Biochemist: The target is a sigma-70 family RNA polymerase sigma factor from Alkaliphilus peptidifermentans: MVGYRHQISNQGGNIMGIGKFKMDTSKELQGVLSNINQLSSLRYTSSGYDASDILIDYLRAYEKAGLTEKQEKIINLVYKREYTQKEAAEILGCSQQAVQQHIKASFKKIVEAYKGDLPGEQGK

The starting binder is a nanobody: QVQLVESGGGLVQAGGSLRLSCAASGFTISSRFTAWYRQAPGKEREWVAAISPRNGYTRYADSVKGRFTISRDNAKNTVYLQMNSLKPEDTAVYYCNVDRDTSRPFSPDYWGQGTQVTVSA

Co-folded model of the target and the binder:
């Protein structure tokens, strides 16, 4: 638990520092994904438009990233279902190191897709 | 069939306590992110508390920190919200929401029908 999780500082329906929730780096993306369930839960509140904006940006990047089926499954197991990487490896029948490498590759793809989706930057 | 049923609401005087239950049938609650929300008449819905699926990490809205405790009993397939030191402003319908499971960030969740909590001055 401790080694993979970033806590989002929020106060009952507001996400502090909306301009601070970027996904320009793998570290920033780790923060979003480690808190994906909490962010998703905030969508159902009056202050949830900020959480929804972050999640919409993530979804767009995710859809454009071109993750393999295995990479999608790993992201779901580790971040949505909150299995450890070891548990995900056991479920998938591969090594923990392979899971870690798939996550690293997935993060690279998502970050690159997010950066390519920035307003006014595409198709020039 | 799949259901979430909230219970434990009622009328209580300020300073009192209630324990809400969110009981799942038709699916297993133990590995799922669960959150409580509340909505008072004429007000917008407010997030109250949440519990993480595996490690049981809990989070609370500032308005309820130190007074409310969320917990999970996997054997009973139930999540609880213990509400102490209740105030009139806690009056609302309380709803339980459980993550449905998906390979995607957005998916439909399971919702209960709600349970009324009324705190008199």
């Amino acid at each position: 638990m401790v080694g993979y999780r970033h806590q989002i500082s929020n106060q009952g329906g507001n996400i502090m520092g909306i301009g601070k929730f970027k996904m320009d780096t793998s570290k920033e993306l780790q923060g979003v994904l480690s808190n994906i369930n909490q962010l998703s839960s905030l969508r159902y509140t009056s202050s949830g438009y900020d959480a929804s904006d972050i999640l919409i940006d993530y979804l767009r990047a995710y859809e454009k990233a071109g993750l393999t089926e295995k990479q999608e499954k790993i992201i779901n197991l580790v971040y949505k279902r909150e299995y450890t990487q070891k548990e995900a490896a056991e479920i998938l029948g591969c090594s923990q190191q392979a899971v870690q490498q798939h996550i690293k590759a997935s993060f690279k793809k998502i970050v690159e897709a997010y950066k390519g989706d920035l307003p006014g930057e595409q198709g020039k | 069939q799949v259901q979430l049923v909230e219970s434990g609401g009622g009328l209580v005087q300020a300073g009192g306590s209630l324990r809400l239950s969110c009981a799942a049938s038709g699916f297993t609650i133990s590995s799922r992110f669960t959150a409580w929300y509340r909505q008072a008449p004429g007000k917008e819905r407010e997030w109250v508390a949440a519990i993480s699926p595996r490690n049981g990490y809990t989070r609370y809205a500032d308005s309820v920190k130190g007074r409310f405790t969320i917990s999970r009993d996997n054997a009973k397939n139930t999540v609880y919200l213990q509400m102490n030191s209740l105030k009139p402003e806690d009056t609302a319908v309380y709803y339980c929401n459980v993550d449905r499971d998906t390979s995607r960030p957005f998916s439909p969740d399971y919702w209960g029908q709600g349970t009324q909590v009324t705190v008199s001055a």

Where do they meet?

Structural biologist: On a mostly helical surface. With each chain numbered sequentially, the binder's framework covers target Gln38, Ser41 and Tyr44, CDR2 lies by Glu82, and CDR3 reaches Leu55, Tyr58, Leu59 and Lys80. All structures and outcomes here come from computation rather than measurement.

Biochemist: What happens with isoleucine in place of Asn55 and tyrosine in place of Asp99?

Structural biologist: Asn55 in CDR2 grazes target Glu82, while Asp99 in CDR3 forms a salt bridge with Lys80. The mutant scores far below the start and has no reliable pose. Losing the charge pair may matter, but either replacement could be responsible.

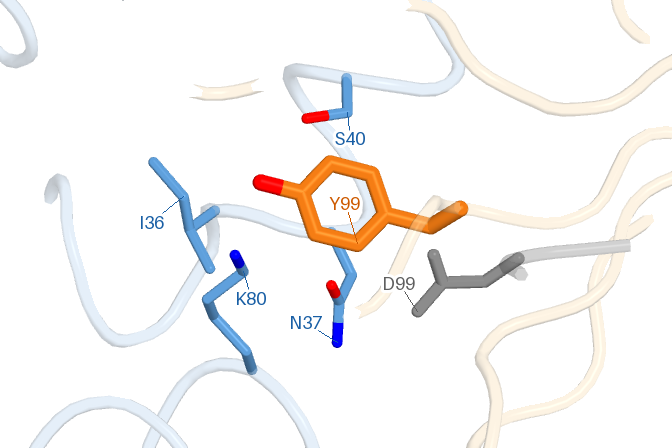
Tyrosine in place of Asp99 near target Asn37, Ser40 and Lys80, with the old side chain gray, the new orange and the target blue. The close-ups each come from a single predicted structure, whose polar contacts are dashed; a bond that most other predictions lack is treated as absent in the text.

Biochemist: And asparagine in place of Ser103, with alanine in place of Pro105?

Structural biologist: Within CDR3, Ser103 skims target Tyr62 and Asn76, and Pro105 rests against Tyr58. The result is level with the start. Asn103 only brushes Asn76 and Ala105 has no lasting contact, suggesting that the proline contributes little.

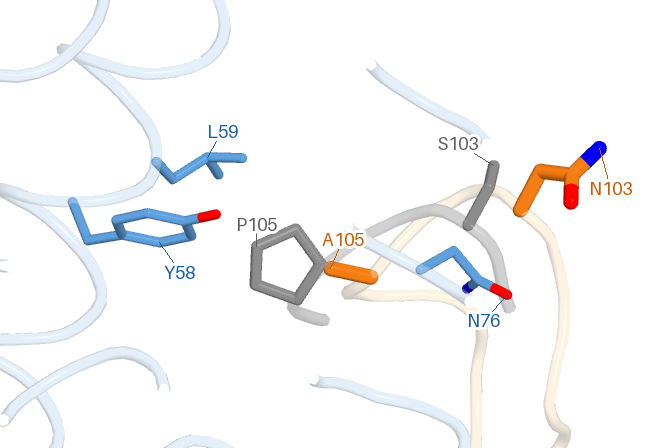
Alanine in place of Pro105 and asparagine in place of Ser103, near target Tyr58 and Asn76.

Biochemist: What about leucine in place of Asn55 and lysine in place of Arg104?

Structural biologist: Asn55 hardly reaches target Glu82, whereas Arg104 in CDR3 pairs with Glu63. The prediction is essentially unchanged. Leu55 packs against Glu82, and binder residues 54 and 55 gain backbone hydrogen bonds to it. That may offset the lost salt bridge, as Lys104 merely grazes target Lys80.

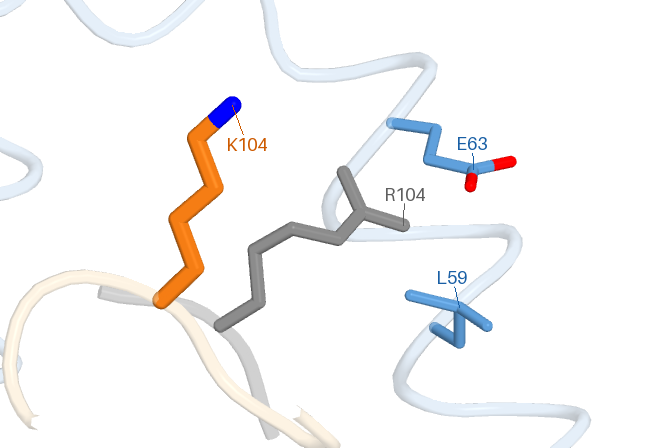
Lysine in place of Arg104, near target Leu59 and Glu63.

Biochemist: How about lysine in place of Phe33 and tyrosine in place of Asn55?

Structural biologist: Phe33 in CDR1 lies against target Asn37 and Ser41, and Asn55 brushes Glu82. This mutant underperforms badly in silico, with no dependable pose. Putting a charge where a ring packed could be costly, though the tyrosine may contribute.

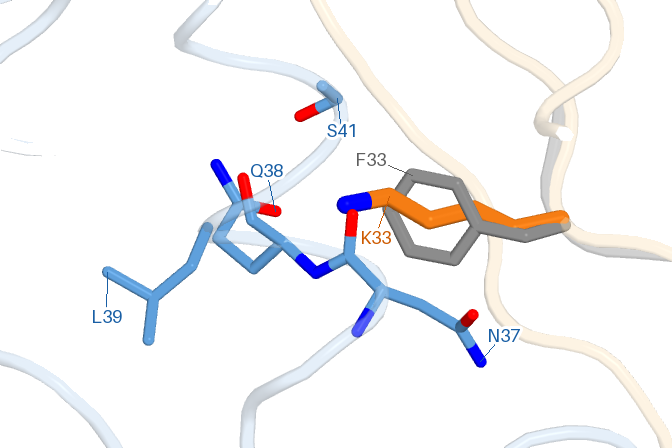
Lysine in place of Phe33, overlaid on the earlier pose near target Asn37 and Ser41.

Biochemist: What does tryptophan in place of Ser103 do?

Structural biologist: The serine lightly touches target Tyr62 and Asn76, and replacing it makes little predicted difference. The indole packs against target Leu59, Tyr62 and Lys80, but binder Arg45 and Thr102 lose hydrogen bonds and Pro105 loses its packing. Gains and losses plausibly cancel.

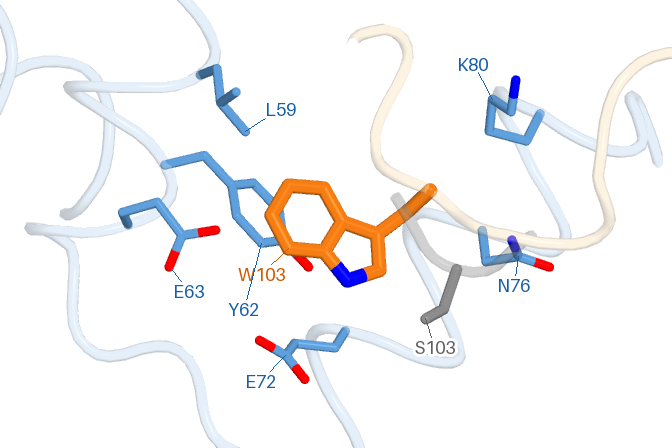
Tryptophan in place of Ser103, near target Leu59, Tyr62 and Lys80.

Biochemist: And glutamate in place of Tyr57?

Structural biologist: This CDR2 tyrosine has no consistent target partner. The mutant scores about like the start, which remains the working design. Glutamate finds no partner either, which probably explains the tolerance, although binder Arg45 adds packing against target Tyr44.

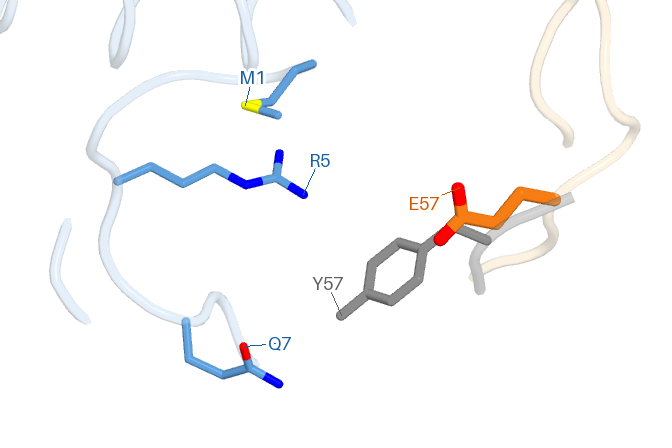
Glutamate in place of Tyr57, near target Arg5 and Gln7.

Biochemist: What about phenylalanine in place of Pro105 and valine in place of Asp109?

Structural biologist: Pro105 contacts target Tyr58. Asp109, also in CDR3, forms a salt bridge with target Arg43 and both hydrogen-bonds and packs with Tyr44. The mutant outperforms the start in silico and becomes the working design.

Phe105 nestles among target Leu33, Ile36, Ile75, Tyr79 and Lys80, while Val109 stays against Tyr44. Binder Arg104 gains a backbone hydrogen bond to Lys80, but positions 101, 104 and 109 lose their salt bridges. Burying a ring in that largely hydrophobic pocket probably outweighs those losses, though neither replacement appears alone.

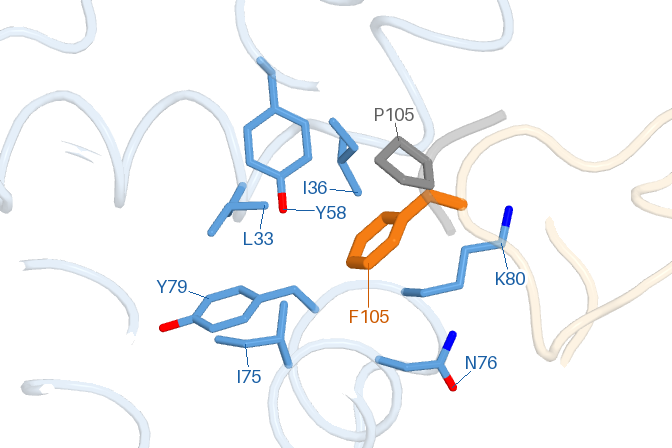
Phenylalanine in place of Pro105, near target Leu33, Ile36, Ile75 and Tyr79.

Biochemist: From there, what about phenylalanine in place of Ser103 and isoleucine in place of Phe105?

Structural biologist: Ser103's backbone now hydrogen-bonds to target Asn76, and Phe105 occupies the pocket. The mutant roughly ties the working design. Phe103 makes only glancing contacts, while Ile105 meets target Ile36, Leu55 and Tyr58 and bonds through its backbone to Ser40. A branched hydrophobe apparently serves too, but Phe105 stays.

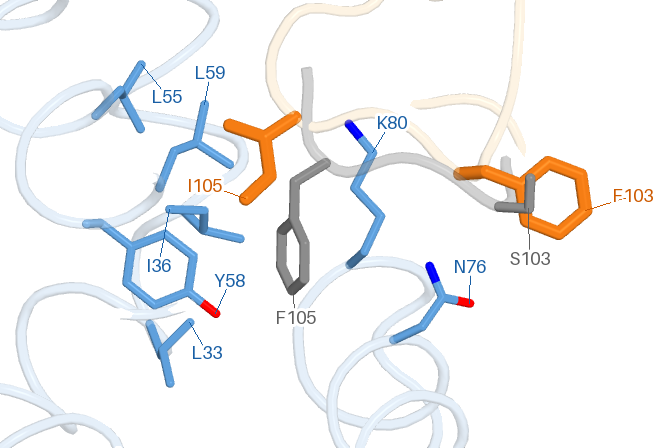
Isoleucine in place of Phe105 and phenylalanine in place of Ser103, near target Ile36, Tyr58 and Asn76.

Biochemist: And leucine in place of Ser52, with arginine in place of Phe105?

Structural biologist: Ser52 in CDR2 skims target Glu82, and Phe105 sits in the pocket. This is a much poorer predicted binder, lacking a trustworthy pose. Arginine's charge may suit the pocket badly, or leucine may crowd CDR2.

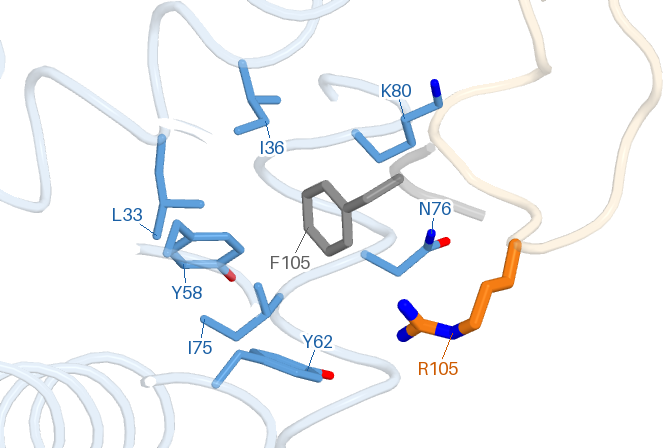
Arginine in place of Phe105, overlaid on the earlier pose near target Leu33, Ile36 and Ile75.

Biochemist: How does tryptophan in place of Ser103 fare in this background?

Structural biologist: Ser103 has its backbone bond to target Asn76. Again the prediction hardly moves. Tryptophan now lies against target Lys73, Asn76, Leu77 and Arg81, while binder Arg45 loses its hydrogen bond to target Tyr44's backbone, perhaps cancelling any gain.

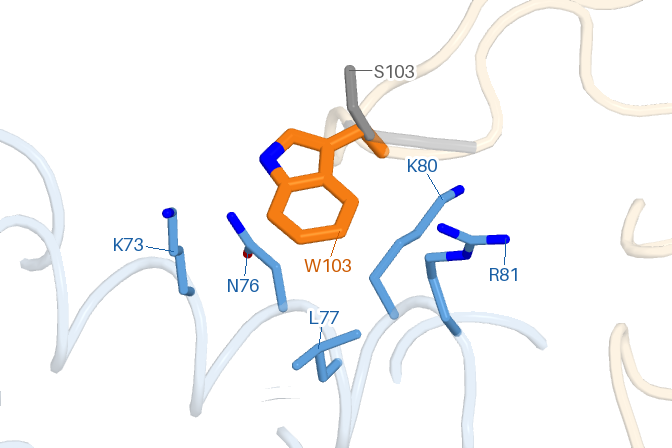
Tryptophan in place of Ser103, near target Lys73, Asn76, Leu77 and Arg81.

Biochemist: What of glycine in place of Ser52 and histidine in place of Arg59?

Structural biologist: In CDR2, Ser52 grazes target Glu82 and Arg59 leans on Gln38. The mutant scores above the working design, so both replacements carry forward. Gly52 still grazes Glu82, while His59 keeps the Gln38 packing and adds a hydrogen bond. Binder Trp47 gains packing and a hydrogen bond with target Ser41, and Phe105's backbone bonds to target Ser40. Together the replacements may seat the binder better on that helix.

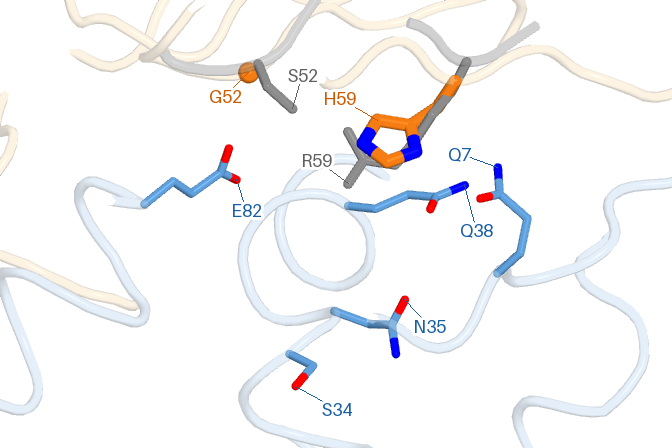
Histidine in place of Arg59 and glycine in place of Ser52, near target Gln38 and Glu82.

Biochemist: What about phenylalanine in place of Tyr57 and leucine in place of Asp99?

Structural biologist: Tyr57 now brushes target Glu82, and Asp99 still pairs with Lys80. The mutant scores far below the working design. Phe57 meets target Arg5 and Leu99 meets Asn37 and Ser40, but binder Ser103 and Phe105 lose backbone hydrogen bonds. Removing Lys80's partner is a likely cause, even though binder Asp101 regains a salt bridge with target Arg81.

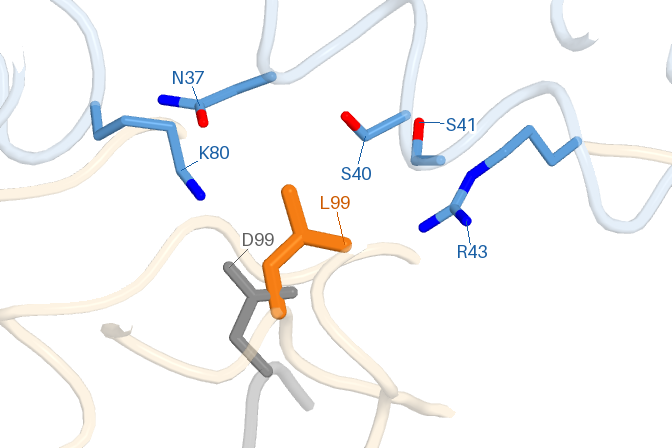
Leucine in place of Asp99, near target Asn37, Ser40 and Lys80.

Biochemist: And tyrosine in place of Phe33, with lysine in place of Pro53?

Structural biologist: Phe33 covers target Asn37, Gln38 and Ser41, and Pro53 in CDR2 touches Arg81 and Glu82. In silico, the mutant underperforms heavily. Tyr33 keeps the same partners, and CDR2 gains hydrogen bonds, but Lys53 brings positive charge close to target Lys80. Repulsion or the loss of proline's rigidity may outweigh those bonds, and the tyrosine cannot be cleared.

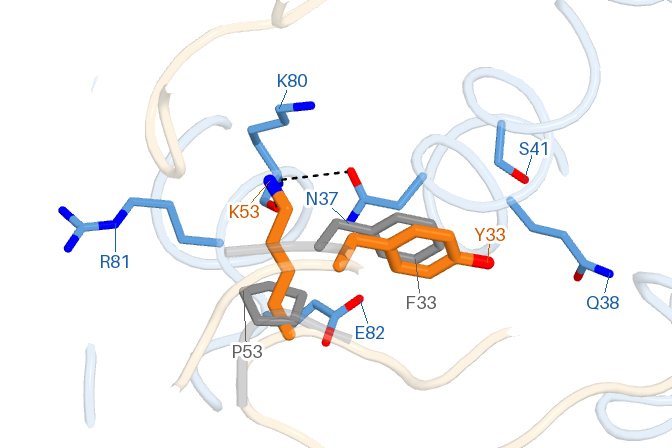
Lysine in place of Pro53 and tyrosine in place of Phe33, near target Asn37, Lys80 and Glu82.

Biochemist: What happens with aspartate in place of Phe106?

Structural biologist: This CDR3 ring contacts target Arg43, Leu55, Ile56 and Leu59. The mutant is a better predicted binder and becomes the working design. Asp106 keeps only Leu55 and Leu59, with no salt bridge to Arg43, and binder Trp47 loses packing against target Ser41. The contacts do not explain this gain.

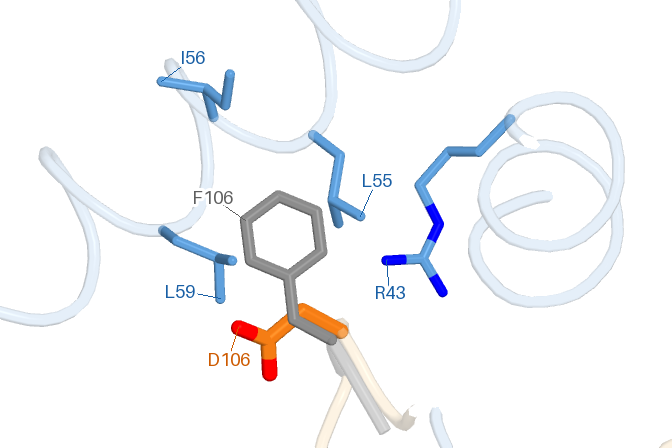
Aspartate in place of Phe106, near target Arg43, Leu55 and Leu59.

Biochemist: How about glycine in place of Asn55 and isoleucine in place of Tyr57?

Structural biologist: Asn55 now hydrogen-bonds to target Glu82's backbone, and Tyr57 rests on target Arg5. The mutant scores far below the working design, and its placement is uncertain. Glycine removes the bonding side chain and may loosen CDR2, while isoleucine may fit poorly.

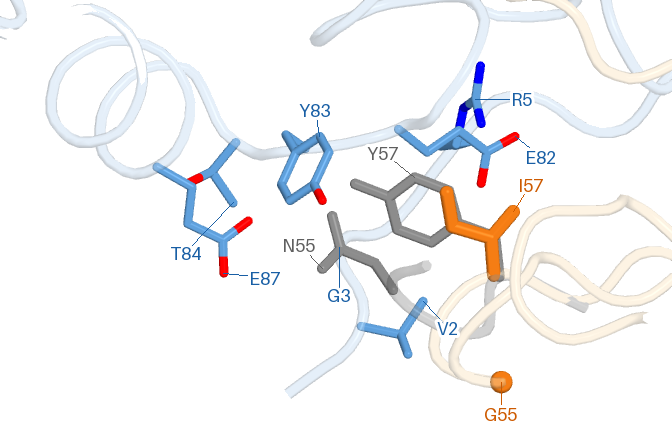
Isoleucine in place of Tyr57 and glycine in place of Asn55, overlaid on the earlier pose near target Arg5 and Glu82.

Biochemist: And phenylalanine in place of both Thr102 and Ser107?

Structural biologist: In CDR3, Thr102 skims target Asn76, Lys80 and Arg81, while Ser107's backbone bonds to Arg43. This is a far poorer predicted binder. The pose shifts, with Phe102 against target Ile36, Leu55 and Lys80 and Phe107 without a stable partner. Despite new contacts elsewhere, binder Ser103 and Arg104 lose their backbone bonds, suggesting that the added bulk displaces the loop.

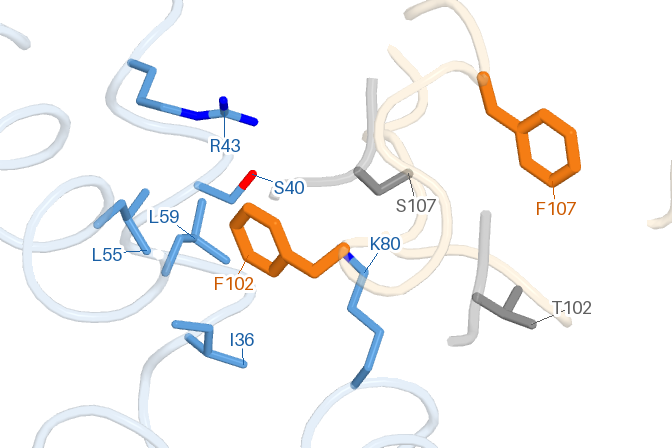
Phenylalanine in place of Thr102 and Ser107 near target Ile36, Arg43 and Lys80, with the old binder overlaid on the new pose.

Biochemist: What about tryptophan in place of Arg104 and methionine in place of Val109?

Structural biologist: Arg104's backbone bonds to target Lys80, and Val109 touches Tyr44. The mutant underperforms by a wide margin in silico. Met109 keeps that contact and Trp104 meets target Tyr58 and Tyr62, but binder Phe105 loses target Ile75 and Tyr79. The pair may pull that ring partly out of its pocket.

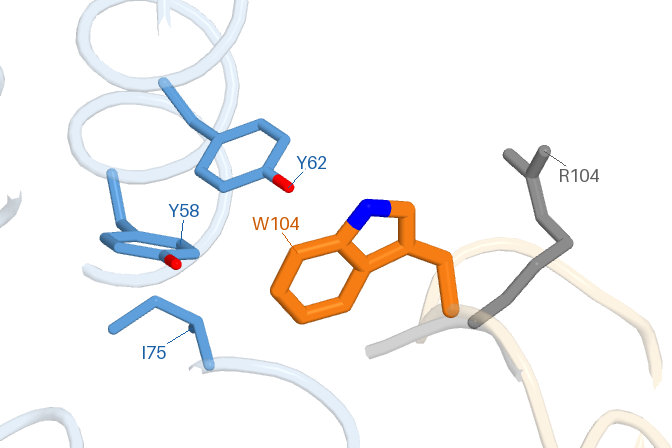
Tryptophan in place of Arg104, near target Tyr58, Tyr62 and Ile75.

Biochemist: Which design comes out best overall?

Structural biologist: The one carrying Gly52, His59, Phe105, Asp106 and Val109: QVQLVESGGGLVQAGGSLRLSCAASGFTISSRFTAWYRQAPGKEREWVAAIGPRNGYTHYADSVKGRFTISRDNAKNTVYLQMNSLKPEDTAVYYCNVDRDTSRFDSPVYWGQGTQVTVSA

It scores far above the start, with a confidently predicted interface.

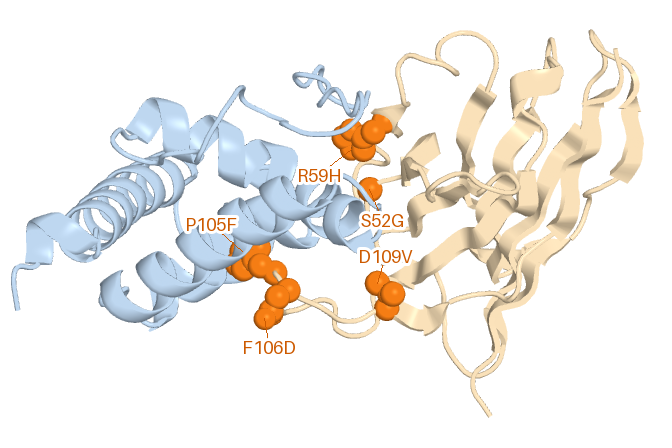
The final complex, with the target pale blue, the binder pale orange and side chains that differ from the start as orange spheres.

Biochemist: So what does this target want from a binder?

Structural biologist: The predictions favor a sizeable hydrophobe at binder position 105, where phenylalanine ends up among target Ile36, Tyr58, Leu59, Ile75, Tyr79 and Lys80. They favor aspartate at 99 opposite target Lys80, histidine at 59 bonding to target Gln38 in combination with glycine at 52, and aspartate over phenylalanine at 106, the only gain traced to a single replacement.

The binder's aromatic Phe33, Tyr37, Trp47 and Trp111, along with Val109, cover the target from Asn37 to Thr45. Binder Pro53 and Asn55 hold target Glu82, and CDR3's backbone bonds to target Arg43, Asn76 and Lys80.

Extra bulk at binder position 103 brings no predicted benefit. The predictions discourage positive charge at 33, 53 or 105, losing the acid at 99, large rings at 102, 104 or 107, and glycine at 55 with isoleucine at 57, although each warning rests on paired replacements.